User: A glutamate sits beside a leucine and a valine on a short helix of my target, a YgiT-type zinc finger protein from Mesorhizobium. How does an 86-residue minibinder meet that mix of charged and oily surface?

Target: MPELSSRPRRNVQTLCLAHEVGQLIRVRCRTCNITRHYLPGDLAQLVGDIPFWDIERHMRCERCKERELDAGIILPSAAERLKIRVRRLVGIRMVRRVIWRDDD

Starting binder: GEAELFEEFVRVFVRVIRAFDREHFGIEVSEEEAEEAARFFVRHTARYMRNPAEAEEIANMLFEDFKEQHGLSPIQIYRIAKARRQ

The predicted pose of the binder on its target:
């Protein structure tokens, strides 16, 4: 959640609810102007069934190094959906990472 | 317990769905369909609600977002979700 000091959320629409409704998550990098569309259920596999407003803090632009992203939720018509290319989660690979520190 | 509280949330959502659809969209929703929709929404929101007053607040917040974002009523959203499950 961004530290906006606002109330905890604007609504409780979660990724799983959005997925069942047929909504898509649209993410645009404000700097690069790259837009990608995701299935909410695919995102939920990565970050959990979180509220929509909490999505941005889990994402970064692959070209911009920072979190200059606009996340939106859309509900396309059948015709609109045909024109949208959805980026799909096809797998998750867990990689061991070893961290060392010298003993003092 | 939890089962009784869940059913209380469903009853709240039934009332709010019927009122919201009628007042904002002019849609009359049967008790039966409103209950189906209520159970759908409560399944996804129960963890944010500790009592019926919170359930009413959450229902109104959620339904206002559907209206603002998509111009759709609670029952219309539910019908879309239902059609996708089949």
């Amino acid at each position: 959640m961004p530290e906006l000091s606002s109330r905890p959320r604007r609504n409780v629409q979660t990724l799983c609810l959005a997925h069942e409704v047929g909504q898509l998550i649209r993410v645009r990098c404000r700097t690069c102007n790259i837009t990608r569309h995701y299935l909410p259920g695919d995102l939920a596999q990565l970050v959990g069934d979180i509220p929509f407003w909490d999505i941005e803090r889990h994402m970064r632009c692959e070209r911009c190094k920072e979190r200059e992203l606009d996340a939106g939720i859309i509900l396309p018509s059948a015709a609109e959906r045909l024109k949208i290319r959805v980026r799909r989660l096809v797998g998750i690979r867990m990689v061991r990472r070893v961290i060392w520190r010298d003993d003092d | 317990g939890e089962a009784e509280l869940f059913e209380e949330f469903v009853r709240v959502f039934v009332r709010v769905i019927r009122a919201f659809d009628r007042e904002h969209f002019g849609i009359e929703v049967s008790e039966e369909e409103a209950e189906e929709a209520a159970r759908f929404f409560v399944r996804h929101t129960a963890r944010y609600m500790r009592n019926p007053a919170e359930a009413e607040e959450i229902a109104n917040m959620l339904f206002e977002d559907f209206k603002e974002q998509h111009g759709l009523s609670p029952i219309q959203i539910y019908r879309i979700a239902k059609a996708r499950r089949q």

Expert: Every structure and binding verdict here comes from computation, with nothing measured. The binder's Arg43 and His44 engage that glutamate, Glu20, from helix 2. Binder helices 2 and 3 cover target Leu17, while helix 4 surrounds target Val21. I compare each mutant with the parent sequence, meaning the best design so far.

User: Binder Phe66 rests against target Gln13. Does changing phenylalanine 66 to leucine send predicted binding up, down or leave it flat?

Expert: Down, sharply. The mutant has no reliable modelled placement, so its contacts are unknown. Leucine may be too small to replace the ring, either against the target or within the binder.

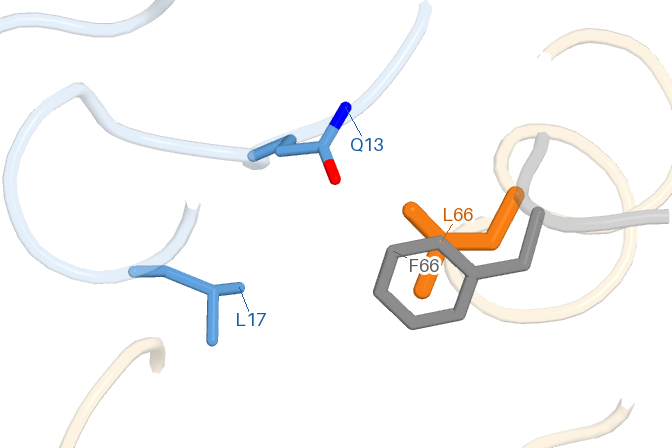
Phenylalanine 66 to leucine, overlaid on the parent's pose, with the old side chain gray, the new one orange and target Gln13 and Leu17 blue. Throughout, dashed lines are the polar contacts of just the one model drawn; the text follows the consensus of the predictions, so the two can differ.

User: Binder Phe40 touches target Leu17 and Glu20. Is phenylalanine 40 to leucine predicted to be affinity-enhancing, affinity-reducing or neutral?

Expert: Affinity-reducing, in the prediction. Leu40 still meets target Leu17, but both it and binder His44 stop packing against Glu20. A larger side chain probably spans the two target residues better.

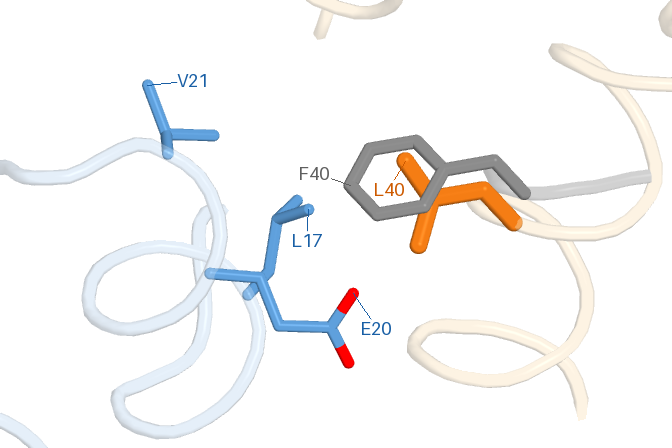
Phenylalanine 40 to leucine, with target Leu17, Glu20 and Val21.

User: Binder Phe41 also lies against target Leu17. Does phenylalanine 41 to tyrosine reduce predicted affinity?

Expert: No, it seems steady. Tyr41 only grazes Leu17, and binder Ala81 and Arg84 lose their packing on target Val21, which suggests some slack in these contacts. The parent sequence stays.

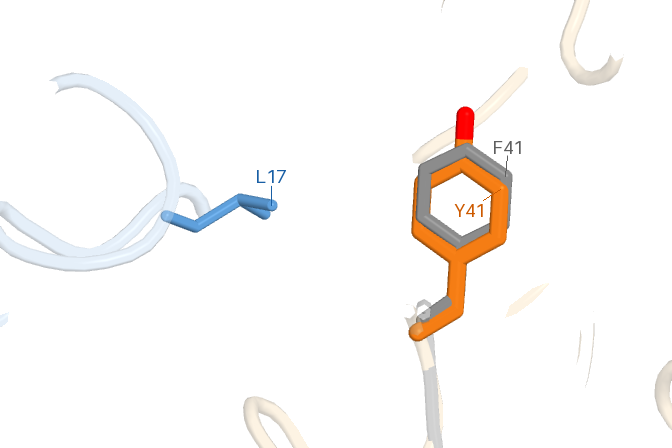
Phenylalanine 41 to tyrosine, beside target Leu17.

User: Binder Leu62 contacts target Gln13 and Leu17. Up, down or flat for leucine 62 to methionine?

Expert: Flat, as modelled. Methionine just brushes both residues, so close packing from this position may be dispensable.

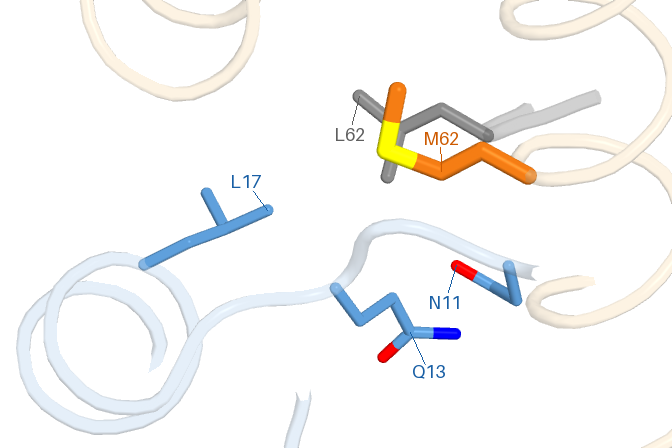
Leucine 62 to methionine, with target Asn11, Gln13 and Leu17.

User: One mutant combines phenylalanine 41 to tryptophan, arginine 47 to lysine and arginine 84 to lysine. On the target, Phe41 touches Leu17, and Arg47 holds Asp49 by a salt bridge and a backbone hydrogen bond. Arg84 bonds to the target backbone at His19 and Glu20 and lies across Val21 and Gly22. How is it classified?

Expert: As affinity-reducing, by prediction. Trp41 keeps its contact, Lys47 keeps only the salt bridge, and Lys84 touches only Gly22. Elsewhere some contacts form and others break, including binder Arg43's salt bridge to target Glu20. Lysine lacks arginine's branched array of hydrogen-bond donors, a plausible cause, though no edit is isolated.

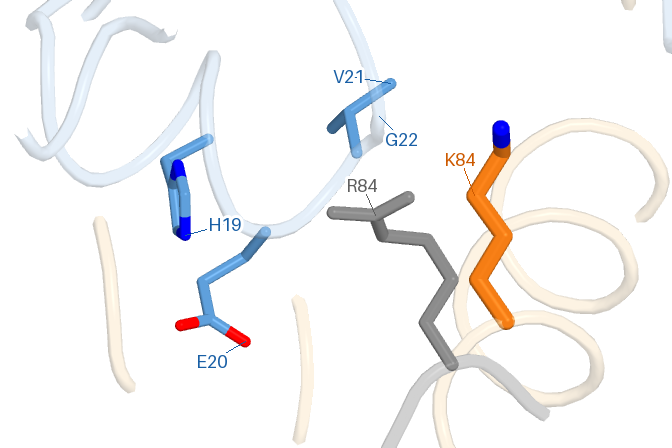
Arginine 84 to lysine, with target His19, Glu20, Val21 and Gly22.

User: Binder Ile77 and Ile80 join Arg84 around target Val21. Which way does predicted binding go with isoleucine 77 to valine, isoleucine 80 to leucine and arginine 84 to lysine?

Expert: Far down. Val77 still reaches Val21, but Leu80 hardly does and binder Ala81 loses it. Lys84 again misses the backbone bonds. Together, the edits seem to loosen the cup around that valine.

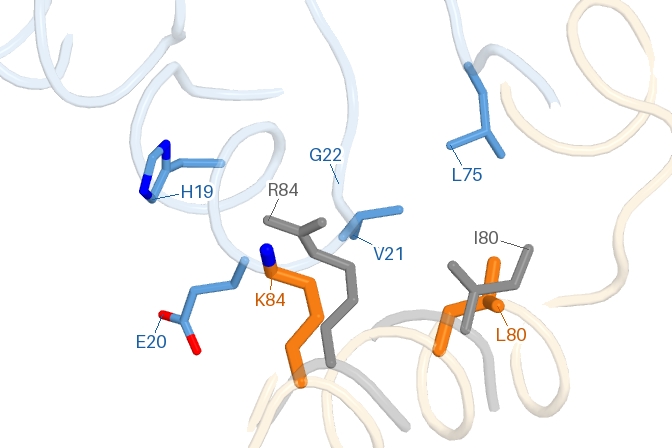
Arginine 84 to lysine and isoleucine 80 to leucine, with target His19 through Gly22 and Leu75.

User: Binder Phe40 and Leu62 share target Leu17, while Arg85 skims target Glu20. Do phenylalanine 40 to histidine, leucine 62 to arginine and arginine 85 to tyrosine together reduce predicted affinity?

Expert: Yes, it seems to fall greatly, and no trustworthy complex emerges. Placing polar and charged groups beside an oily leucine could be responsible, but the edits cannot be separated.

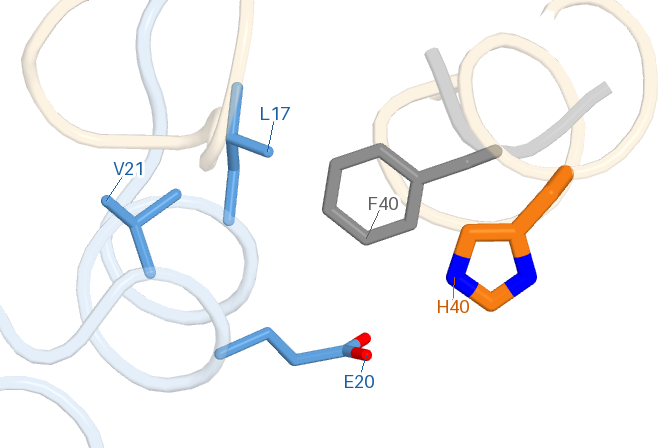
Phenylalanine 40 to histidine, overlaid on the parent's pose, with target Leu17, Glu20 and Val21.

User: Binder Leu72, in a loop, lightly touches target Leu75. How would you classify leucine 72 to isoleucine?

Expert: Neutral for predicted affinity. Ile72 makes the same glancing contact, and some packing on target Gln13 and Val21 is lost elsewhere without evident cost. This peripheral position apparently accepts either shape.

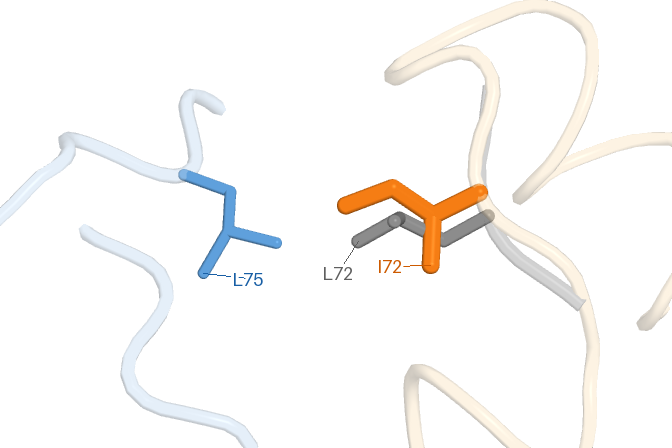
Leucine 72 to isoleucine, beside target Leu75.

User: Binder Tyr48 leans on target Thr14 and Pro51. Does tyrosine 48 to tryptophan lower modelled affinity?

Expert: No, it seems unchanged. Trp48 keeps Thr14 and trades Pro51 for target Val12, probably an even exchange of nonpolar surface.

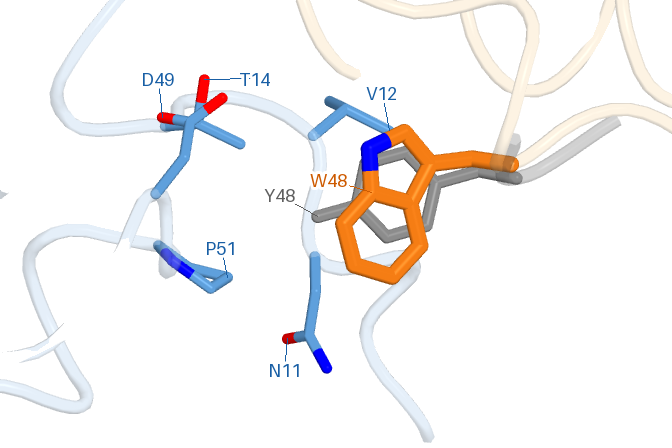
Tyrosine 48 to tryptophan, with target Val12, Thr14 and Pro51 among the residues drawn.

User: Back at the binder ring resting on target Gln13, is phenylalanine 66 to alanine up, down or flat?

Expert: Predicted binding is down steeply, with no dependable docking. Both smaller replacements fare badly, suggesting that this position needs the ring's bulk or flat face.

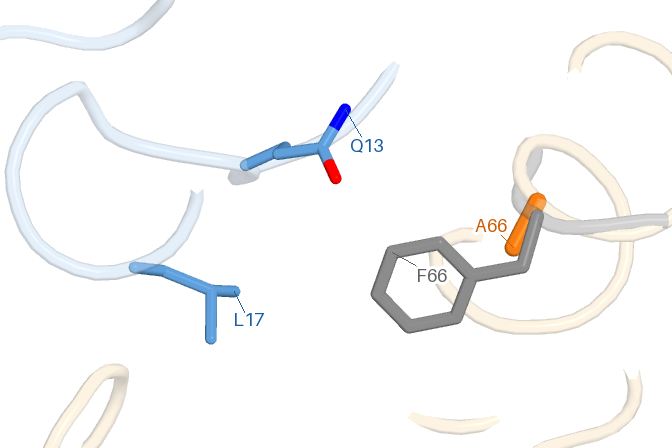
Phenylalanine 66 to alanine, overlaid on the parent's pose, with target Gln13 and Leu17.

User: Classify phenylalanine 40 to histidine with tyrosine 48 to histidine and isoleucine 58 to alanine. On the target, Phe40 covers Leu17 and Glu20, Tyr48 covers Thr14 and Pro51, and Ile58 covers Val12.

Expert: Strongly affinity-reducing, as computed. The binder shifts: His40 loses Leu17, His48 leaves Pro51 for target Asn11 and Val12, and Ala58 retains Val12. Target Glu20 loses its salt bridge to binder Arg43 and its hydrogen bond to His44. The three smaller side chains may no longer hold those polar partners in register.

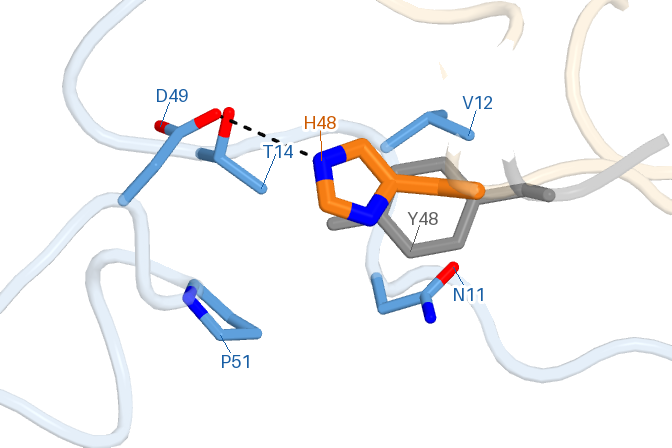
Tyrosine 48 to histidine, with target Asn11, Val12, Thr14, Asp49 and Pro51.

User: Binder Arg47 grips target Asp49, Asp65 grazes target Arg10 and Asn11, and Arg84 bonds to the target helix's backbone. Do arginine 47 to glutamine, aspartate 65 to alanine and arginine 84 to leucine reduce predicted affinity?

Expert: Yes, it seems to decrease. All three new residues make only faint contact. Losing the arginines' salt bridge and hydrogen bonds is a likely cause, though each edit's share is unknown.

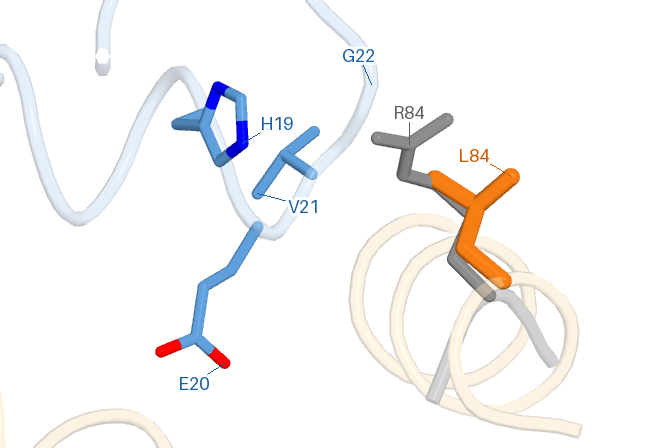
Arginine 84 to leucine, with target His19, Glu20, Val21 and Gly22.

User: What about aspartate 65 to glycine alone, at that light contact with target Arg10 and Asn11: up, down or flat?

Expert: Up, in the prediction, and this mutant becomes the parent sequence. Gly65 merely brushes Asn11. The contacts do not explain the gain, especially since glycine usually destabilizes a helix.

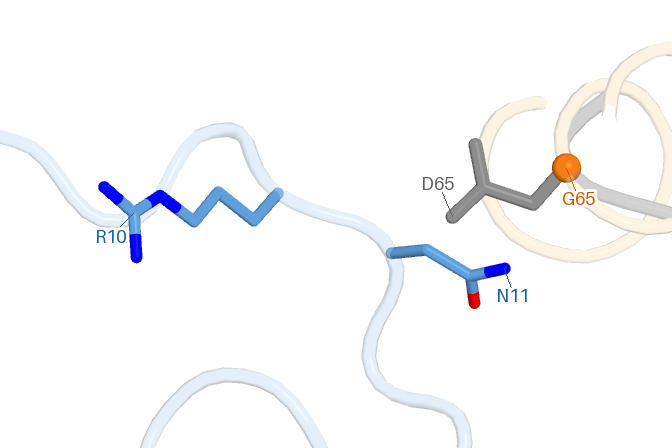
Aspartate 65 to glycine, with target Arg10 and Asn11.

User: Binder Phe40 touches target Leu17 and Glu20, and Arg85 skims Glu20. Binder His70 hydrogen-bonds to target Gln23 and meets Ile74 and Leu75. How do you classify phenylalanine 40 to tryptophan, histidine 70 to serine and arginine 85 to asparagine together?

Expert: Affinity-enhancing, as predicted, so all three join Gly65 in the parent sequence. Trp40 spans target Leu17 and Val21 and hydrogen-bonds to Glu20, while Asn85 bonds to that glutamate's backbone. Ser70 keeps only Leu75, but binder Gln69 picks up Gln23. Binder Phe66 gains packing on Leu17 as Phe41 and Leu62 lose it. Tryptophan's broad ring and NH donor plausibly suit this oily yet acidic patch, although the credit belongs to the set.

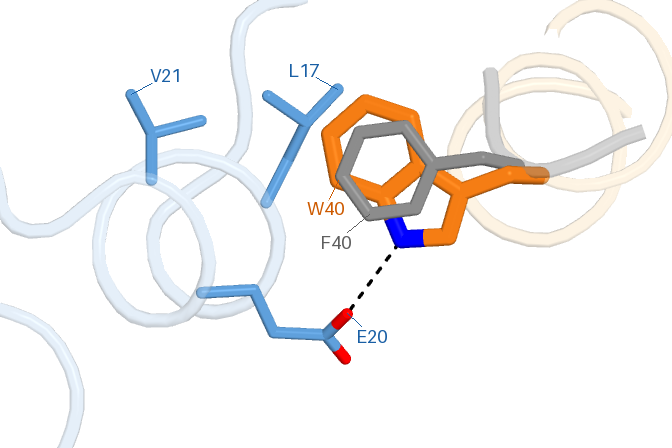
Phenylalanine 40 to tryptophan, with target Leu17, Glu20 and Val21.

User: Binder Ala81 sits against target Val21, while Glu54 and Glu68 have no lasting target contact. Do glutamate 54 to isoleucine, glutamate 68 to aspartate and alanine 81 to asparagine reduce predicted affinity?

Expert: Yes, it seems to drop far below the new parent's, and the binding mode becomes uncertain. Asparagine may crowd the valine with a polar group, or the other edits may disturb binder helix 3.

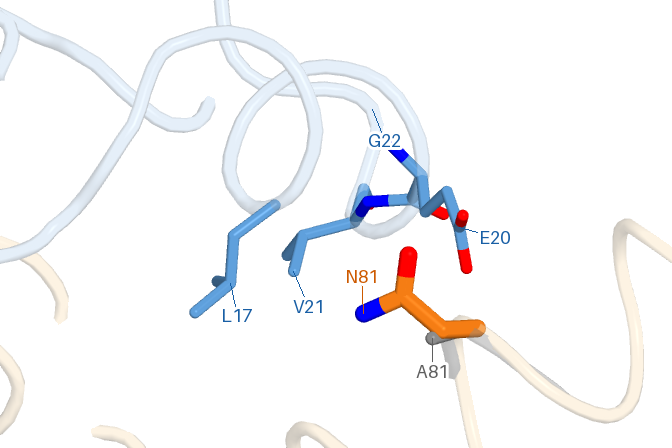
Alanine 81 to asparagine, overlaid on the parent's pose, with target Leu17, Glu20, Val21 and Gly22.

User: Binder Arg47 pairs with target Asp49, Met61 touches target Arg10, and Glu57 has no consistent target partner. Up, down or flat for arginine 47 to aspartate, glutamate 57 to alanine and methionine 61 to valine?

Expert: Down by a wide margin in predicted binding, without a credible bound arrangement. Asp47 would face another negative charge, so repulsion is a reasonable guess, though the other edits may contribute.

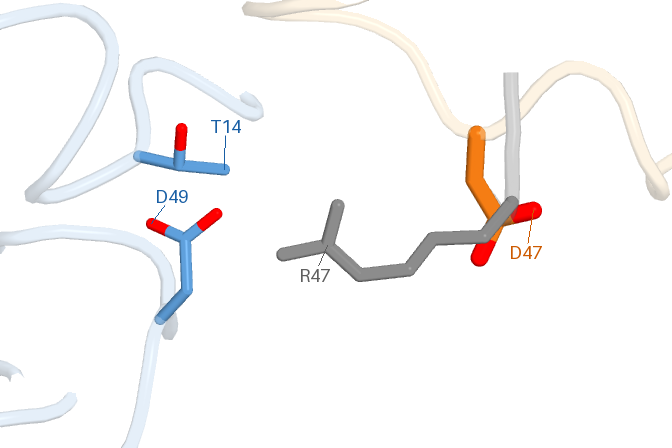
Arginine 47 to aspartate, overlaid on the parent's pose, with target Thr14 and Asp49.

User: Binder Phe41 now just grazes target Leu17, Glu54 makes no stable target contact, and Ile80 presses on target Val21. Classify phenylalanine 41 to isoleucine, glutamate 54 to proline and isoleucine 80 to phenylalanine.

Expert: Severely affinity-reducing, by prediction, with a placement too doubtful to read contacts from. Proline could distort binder helix 3, and phenylalanine could overfill the space beside Val21.

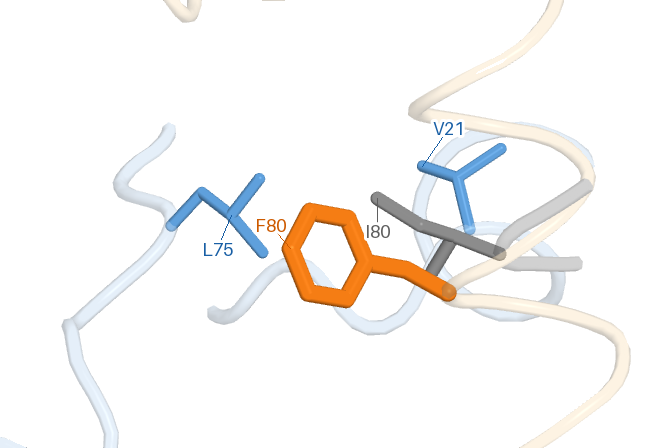
Isoleucine 80 to phenylalanine, with target Val21 and Leu75.

User: Which design is best overall?

Expert: The one carrying aspartate 65 to glycine, phenylalanine 40 to tryptophan, histidine 70 to serine and arginine 85 to asparagine. Its predicted binding is far better than the starting binder's.

Its sequence: GEAELFEEFVRVFVRVIRAFDREHFGIEVSEEEAEEAARWFVRHTARYMRNPAEAEEIANMLFEGFKEQSGLSPIQIYRIAKARNQ

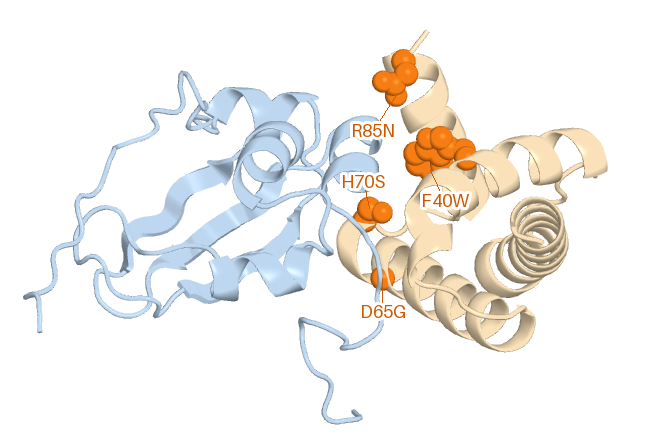
The final complex, with the target pale blue, the binder pale orange and side chains that differ from the start as orange spheres.

User: What does this target want from a binder?

Expert: The predictions favor nonpolar cover over target Leu17 and Val21, edged with hydrogen bonds. On the binder, that means a large aromatic residue at 40, phenylalanine at 66, and a snug group of Ile77, Ile80 and Ala81. The favored polar partners are Arg47 for target Asp49, Trp40 and His44 for target Glu20, and Arg84 and Asn85 for that glutamate's backbone. Glycine is preferred to aspartate at binder position 65, while 41, 48, 62 and 72 each tolerate a similar side chain.

The predictions argue against shrinking binder residues 40 or 66. Less certainly, because those edits come in groups, they also discourage replacing Arg47 or Arg84, reshaping the cup around target Val21, or putting charge beside target Leu17.